# Shaping a minibinder to the loops of a Ferrovum enzyme

The surface in question belongs to 5-formyltetrahydrofolate cyclo-ligase from Ferrovum. It consists mostly of loops, with a short helical turn, and mixes charged and nonpolar side chains. The binder is a helical miniprotein of 78 residues.

Target sequence: MNIFPSLNVDKKSLRHWALQQRAQIPPAQRERRSFDLHRLLHEHPRFQAAQVLLLYGSMGSELNTWPLLRATLKLGRSLVLPRIDRDTLMLYRVRDLDTELGPPGLWGLREPLPHLCDPVRPETLDFVLVPGLLFDRRGGRLGYGGGYYDRLLPQASHAWRLALAFREQCVDEVPREPHDLPIHEGLNDAGTFFVTTEHP

Starting binder: SEEERLAEKLKQEGEDVIAKYKKQKKAAEEAGDEEQERKDFEEFKRKMREIIRELRKDVSPEIADAIVLEFAKKALAN

The predicted pose of the binder on its target:
Amino acid sequence: MNIFPSLNVDKKSLRHWALQQRAQIPPAQRERRSFDLHRLLHEHPRFQAAQVLLLYGSMGSELNTWPLLRATLKLGRSLVLPRIDRDTLMLYRVRDLDTELGPPGLWGLREPLPHLCDPVRPETLDFVLVPGLLFDRRGGRLGYGGGYYDRLLPQASHAWRLALAFREQCVDEVPREPHDLPIHEGLNDAGTFFVTTEHP
Amino acid sequence: SEEERLAEKLKQEGEDVIAKYKKQKKAAEEAGDEEQERKDFEEFKRKMREIIRELRKDVSPEIADAIVLEFAKKALAN
Repeated sequence: MNIFPSLNVDKKSLRHWALQQRAQIPPAQRERRSFDLHRLLHEHPRFQAAQVLLLYGSMGSELNTWPLLRATLKLGRSLVLPRIDRDTLMLYRVRDLDTELGPPGLWGLREPLPHLCDPVRPETLDFVLVPGLLFDRRGGRLGYGGGYYDRLLPQASHAWRLALAFREQCVDEVPREPHDLPIHEGLNDAGTFFVTTEHP
Repeated sequence: SEEERLAEKLKQEGEDVIAKYKKQKKAAEEAGDEEQERKDFEEFKRKMREIIRELRKDVSPEIADAIVLEFAKKALAN
């Protein structure tokens, strides 16, 4: 059961609640459900057509993206991963997950090593897998609080913005700021939970 | 130990590769030779990836990770 706090709670409290809900998913379920979502994504026409993909390396209780990263490289497509630089995401093409990523950082995040990777301009992206804690059926997304994707996504003007989520991450409404860019599409355990009428 | 000797050897090799690349980068920038800059960078990346692969294969993760971080600091310094 998804027990959603009062609609009047601030974003910080909502993020804390969302993290707790996601952490309650047993690890074995997380792995199997991640695999099922990867299968759905691999059959997705926009994912199949994409050549330059911004993905992310999952951490902790997140949906596991690592098999998706490996598959993208195996298929010969350009894998792009983000690195935090102050208040922005810098993007790097990664060709080898074993040698081109740094060790886990403070929160366990492995980031591309800038001295070993080619930088990527956001305008060249075809596809962005967008992380988040909560998603709604109107393209709303609650992120981790740093605003990194909110600042990046407007620059990725040609990319399809898709989120993979567990059903527990889908709620009736996510608080939105006036300048937040919605996702184009969301997939969860039951399939597509949102598809935009707006098109890049 | 043999692990410590291997780790120090690979660390020194990586530091030497970084130092050579920094000299190459400065020289190519002063000459305005963008194609040479690109070629030197690709060779630098290739050499560094080989060293990191060997570290992560043959040296404990804790030691290898520390050395990889030091390489990044040295390569990005300036």

Every structure and change in binding here is computed, and none is measured. Each design makes substitutions in the binder and is compared with the parent sequence, the best one so far.

## The binder's second helix

Would you expect R53D and R56H, in helix 2, to destabilise the complex? The starting binder has no reliable placement, so neither arginine has known partners. Yes, the complex is likely destabilised. This design is not placed reliably either, leaving no contacts to explain the decline.

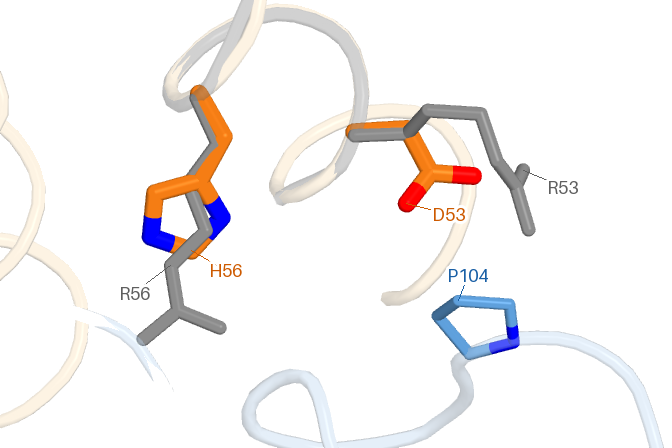
R53D and R56H near target P104, with the old binder laid onto the new pose, old side chains in gray, new ones in orange and target residues in blue. Each close-up shows one of several predicted models, with close polar atoms joined by dashes; the text counts only contacts that most of the models share.

Does F44Y weaken the interaction? F44, also in helix 2, has no identifiable partner yet. No, the predicted interaction tightens greatly, and this becomes the parent sequence. The binder now has a defined position, with Y44 lying against target H115 and hydrogen bonding to it. The added hydroxyl plausibly helps fix that position.

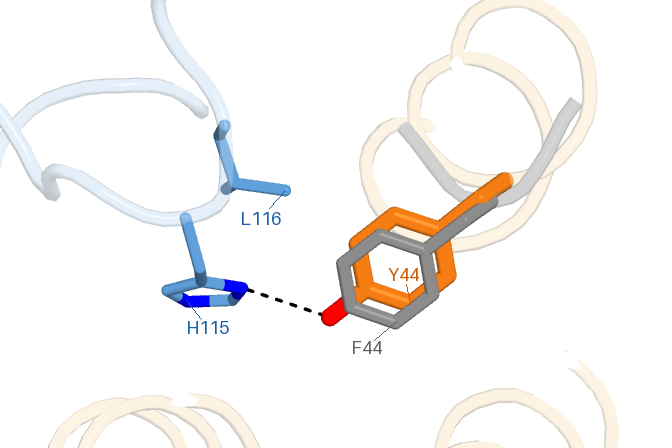
F44Y beside target H115 and L116.

Is K45P enhancing, neutral or detrimental? K45 rests on target L116 and forms a salt bridge with target D118, close to the target's positive R95. The substitution is predicted to be severely detrimental, and the binder's placement becomes uncertain. Proline cannot make the salt bridge and probably distorts helix 2 as well.

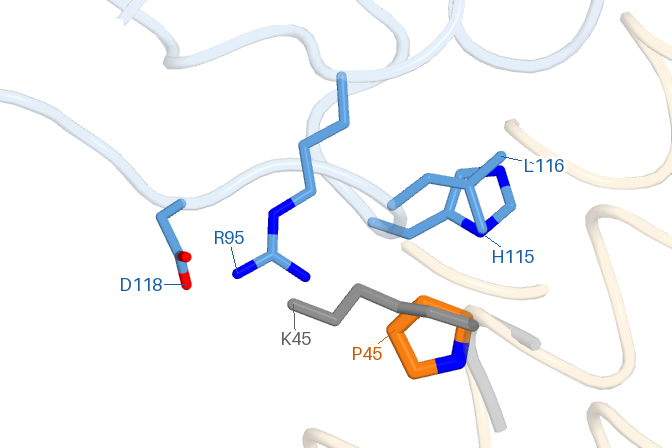
K45P with target R95, H115, L116 and D118.

## Where helices 2 and 3 meet the target

Say we put D65N and A72S into helix 3: gain, loss or no real change? D65 lies against target P103, while A72 grazes target L113 and H115. A gain is predicted, and both substitutions join the parent sequence. Their contacts stay the same, though binder E42 gains a salt bridge with target R95. A neutral amide may suit the nonpolar proline better than a charge does, but neither substitution is tested alone.

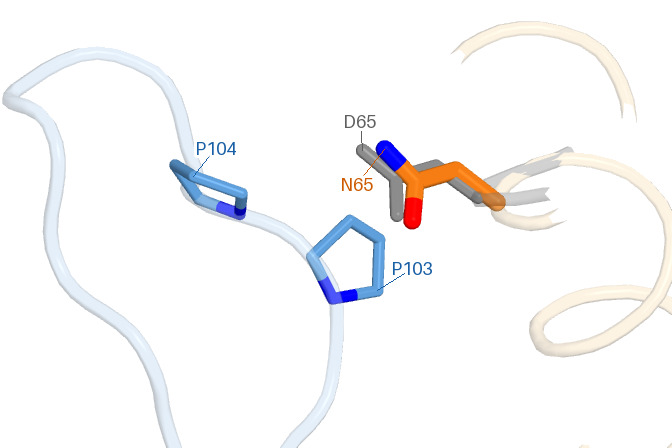
D65N beside target P103 and P104.

Is a design with E42W, K45E and L69F predicted to bind more tightly or more loosely? E42 pairs with target R95 and sits near target D118, K45 contacts target L116 and D118, and L69 in helix 3 rests on target P103. Far more loosely, the prediction says, with no dependable binding position. Removing the salt bridges while adding bulky rings could account for this, though the effects cannot be separated here.

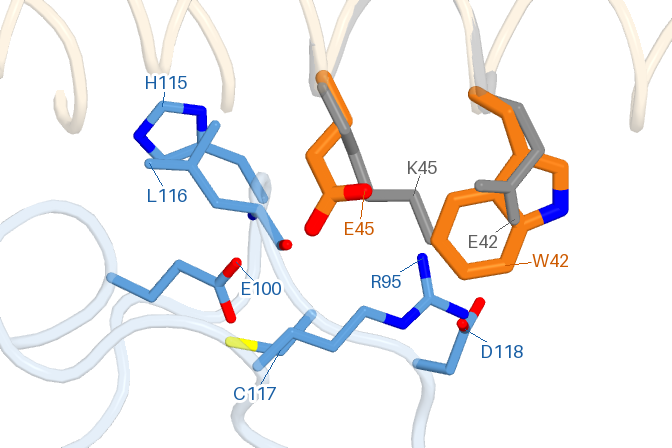
K45E and E42W, laid onto the earlier design's pose, with target R95, L116 and D118.

Would you expect R56E, L69N and F71Y to destabilise the complex? R56 hydrogen bonds to the backbone of target D98 and L101, near target R110. L69 covers target P103, and F71 in helix 3 brushes target H115. Yes, the complex is likely much less stable, and its arrangement becomes unclear. Glutamate cannot donate arginine's hydrogen bonds, and asparagine offers the proline little nonpolar surface, so either could contribute.

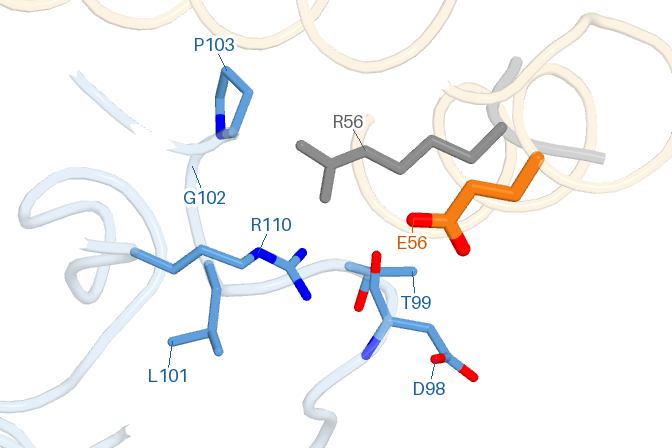
R56E by the target loop containing D98, L101 and P103, with target R110.

Does E70L weaken the interaction? E70, in helix 3, has no lasting contact with the target. No, the predicted interaction is essentially unaffected, and the parent sequence stays. Leucine finds no partner either, so this position probably lies outside the interface.

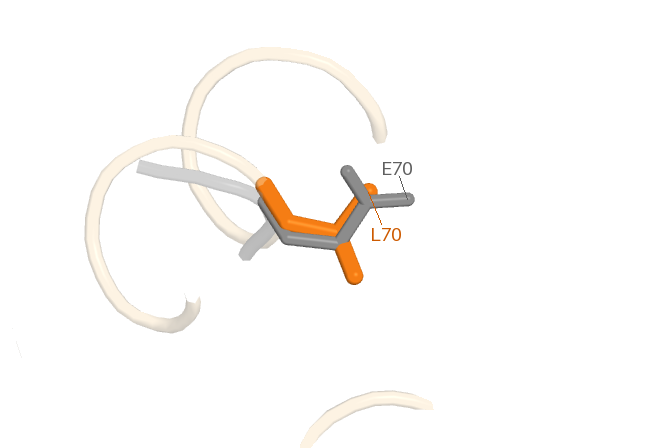
E70L, with no target residue close enough to draw.

How would you classify K45E on its own: enhancing, neutral or detrimental? The lysine leans on target L116 and pairs with target D118, despite target R95 nearby. The substitution is strongly detrimental to predicted affinity, and the binder loses its settled position. Attraction to D118 apparently matters more than repulsion from R95. This substitution could by itself explain the earlier decline with E42W and L69F.

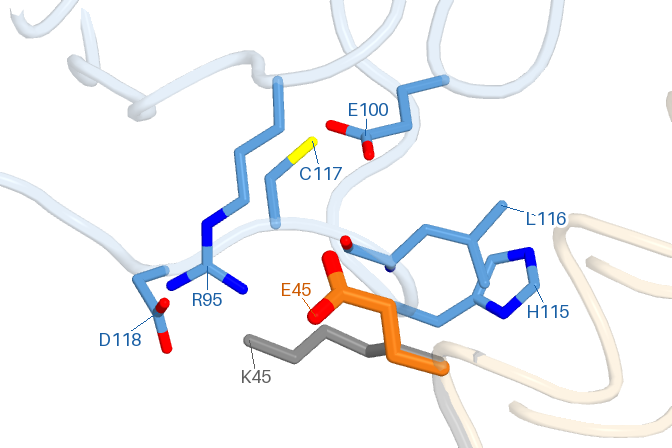
K45E, laid onto the earlier design's pose, with target R95, L116 and D118.

## Around target H115 and P103

Suppose we engineer A75V into helix 3, where alanine sits against target H115. Is that a gain, a loss or neither? A large loss is predicted. Valine still meets H115, and hydrogen bonds even appear from binder R49 to the backbone of target L116 and from binder S72 to target H115. The contacts do not explain the loss, although branched valine may fit poorly here and is less suited to a helix than alanine.

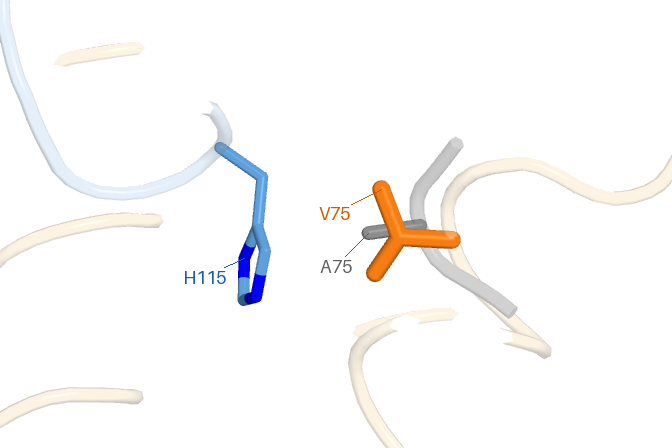
A75V beside target H115.

Could you tell me whether F41H makes predicted binding tighter or looser? F41, in helix 2, lies against target H115. Neither: the design is expected to bind about as well, and it is not adopted. H41 hydrogen bonds to the backbone of that target histidine, perhaps making up for the lost packing.

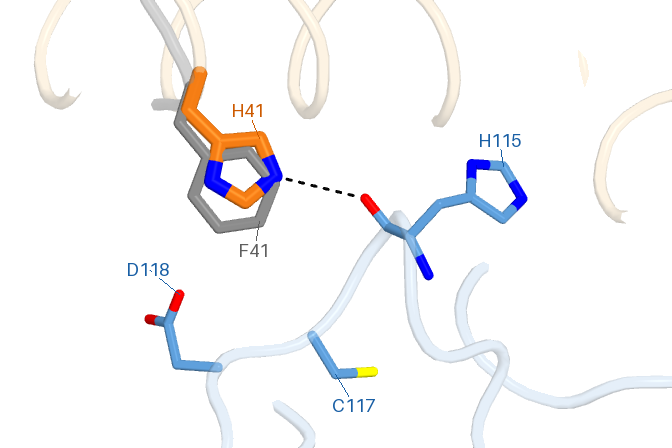
F41H with target H115, C117 and D118.

Should L69Q destabilise the complex, given that the leucine rests on target P103? Yes, the complex is likely destabilised. Glutamine still reaches the proline, but its polar amide is presumably a poorer match for that nonpolar ring.

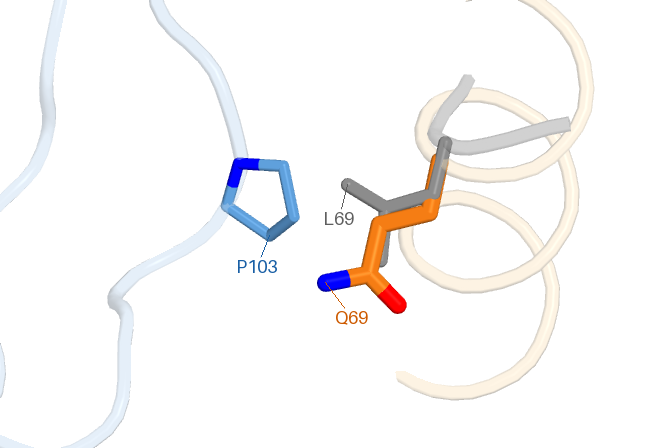
L69Q against target P103.

Does L69D, which replaces the same leucine on target P103, weaken the interaction? Yes, the predicted interaction weakens sharply. Aspartate keeps the contact, but a charge is costly to shield from water. Taken with glutamine, this suggests that the penalty at position 69 grows with polarity.

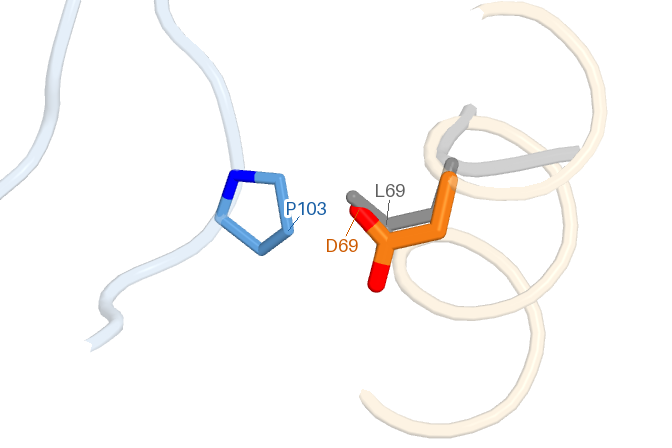
L69D against target P103.

## The charged side of the site and its neighbours

Are E42K, N65T and F71L together enhancing, neutral or detrimental? E42 pairs with target R95 near target D118, N65 lies on target P103, and F71 only skims target H115. The substitutions are predicted to be highly detrimental, and the binder can no longer be placed with confidence. Lysine might repel R95, and the smaller leucine might loosen the binder's own packing, but no single cause is established.

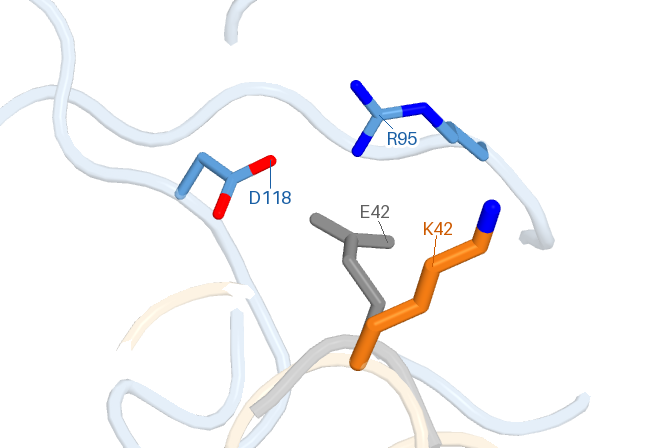
E42K with target R95 and D118.

Say we introduce Y44H and R53Y: gain, loss or no real change? Y44 packs against and hydrogen bonds to target H115, while R53 forms a salt bridge with target D96 and rests on target T99. The modelled result is a large loss. H44 keeps the hydrogen bond without the packing, and Y53 merely grazes T99. Binder E42 also parts from target R95, while binder F41 and M48 gain contact with target D118 and H115, respectively. The missing salt bridges may contribute, but the two substitutions cannot be weighed separately.

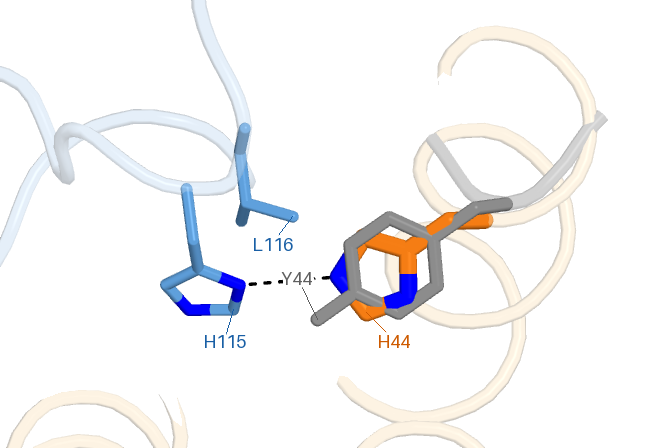
Y44H beside target H115 and L116.

Is a design with R56V and F71Y expected to hold the target more tightly or more loosely? R56 bonds to the backbone of target D98 and L101, and F71 lightly touches target H115. Much more loosely, according to the prediction. V56 makes no lasting contact, whereas Y71 keeps the light touch. The lost backbone hydrogen bonds are the likelier cause, although F71Y accompanies both R56V and R56E and cannot be ruled out.

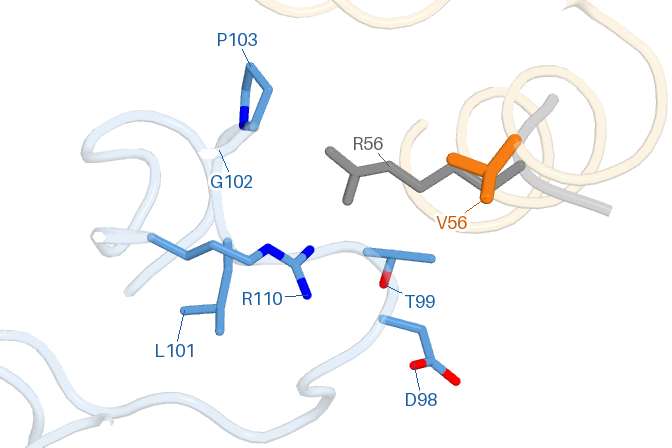
R56V by target D98, T99, L101 and R110.

Would you expect R53E to destabilise the complex? The arginine pairs with target D96 and lies on target T99. Yes, the complex is likely less stable. Glutamate keeps the T99 contact but brings a negative charge close to D96. A new salt bridge between binder R38 and target D118 apparently does not compensate.

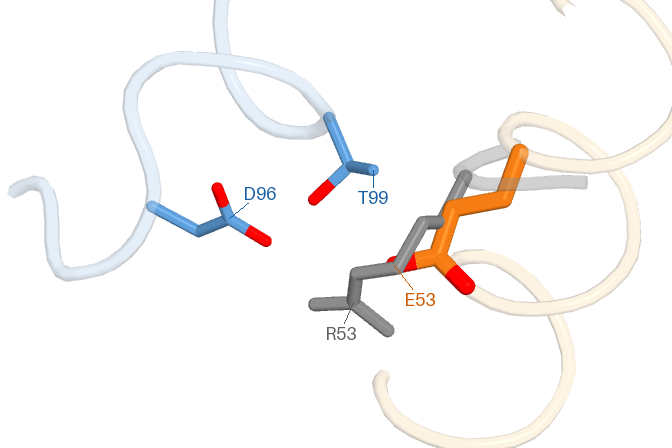
R53E with target D96 and T99.

Do F41I, E42M and L69M weaken the interaction? F41 rests on target H115, E42 pairs with target R95 near target D118, and L69 covers target P103. No, the predicted interaction tightens, and all three substitutions are kept. I41 and M42 make no sustained target contact, while M69 stays on the proline. Binder R49 gains a hydrogen bond to the backbone of target L116, binder Y44 loses its packing on target H115, and binder K45 is no longer close to target R95. Reduced repulsion or methionine's flexible fit may help, but no substitution can take the credit alone.

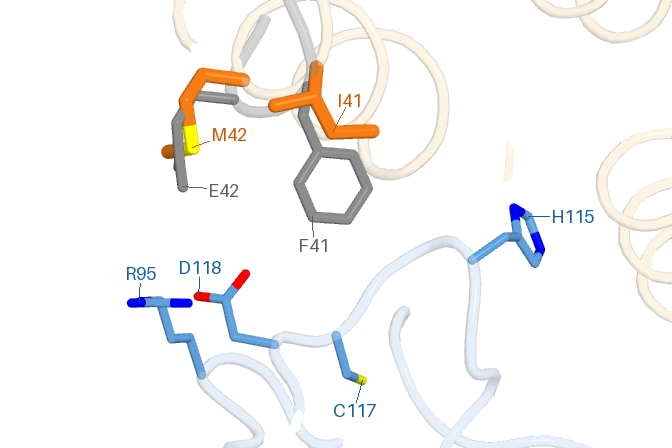
F41I and E42M with target R95, H115 and D118.

## The whole interface

That last design is the best overall. It carries F41I, E42M, F44Y, D65N, L69M and A72S, has a confidently modelled interface, and is predicted to bind far better than the starting binder.

Final binder: SEEERLAEKLKQEGEDVIAKYKKQKKAAEEAGDEEQERKDIMEYKRKMREIIRELRKDVSPEIANAIVMEFSKKALAN

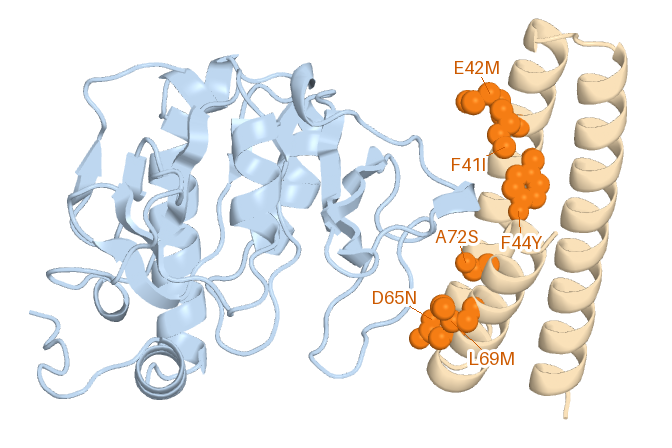
The final complex, with the target in pale blue, the binder in pale orange and side chains that differ from the start as orange spheres.

What does this target want? In helix 2, the predictions favor tyrosine at 44 to hydrogen bond with target H115, and positive side chains at 45 and 53 to pair with target D118 and D96. Arginine at 56, which reaches the target's loop backbone, also seems worth keeping. Binder R49 pairs with target E100, and binder M48 and I52 pack against target L116 and T99, respectively, though these three are never varied.

In helix 3, the predictions favor leucine or methionine at 69 on target P103 and a small alanine at 75 against target H115. N65 and the untested V68 add packing on target P103 and L113. Positions 41 and 70 appear tolerant, and the salt bridge from 42 seems dispensable. The choices the predictions warn against are proline at 45, acids at 45 or 53, polar or charged side chains at 69, and valine at 75.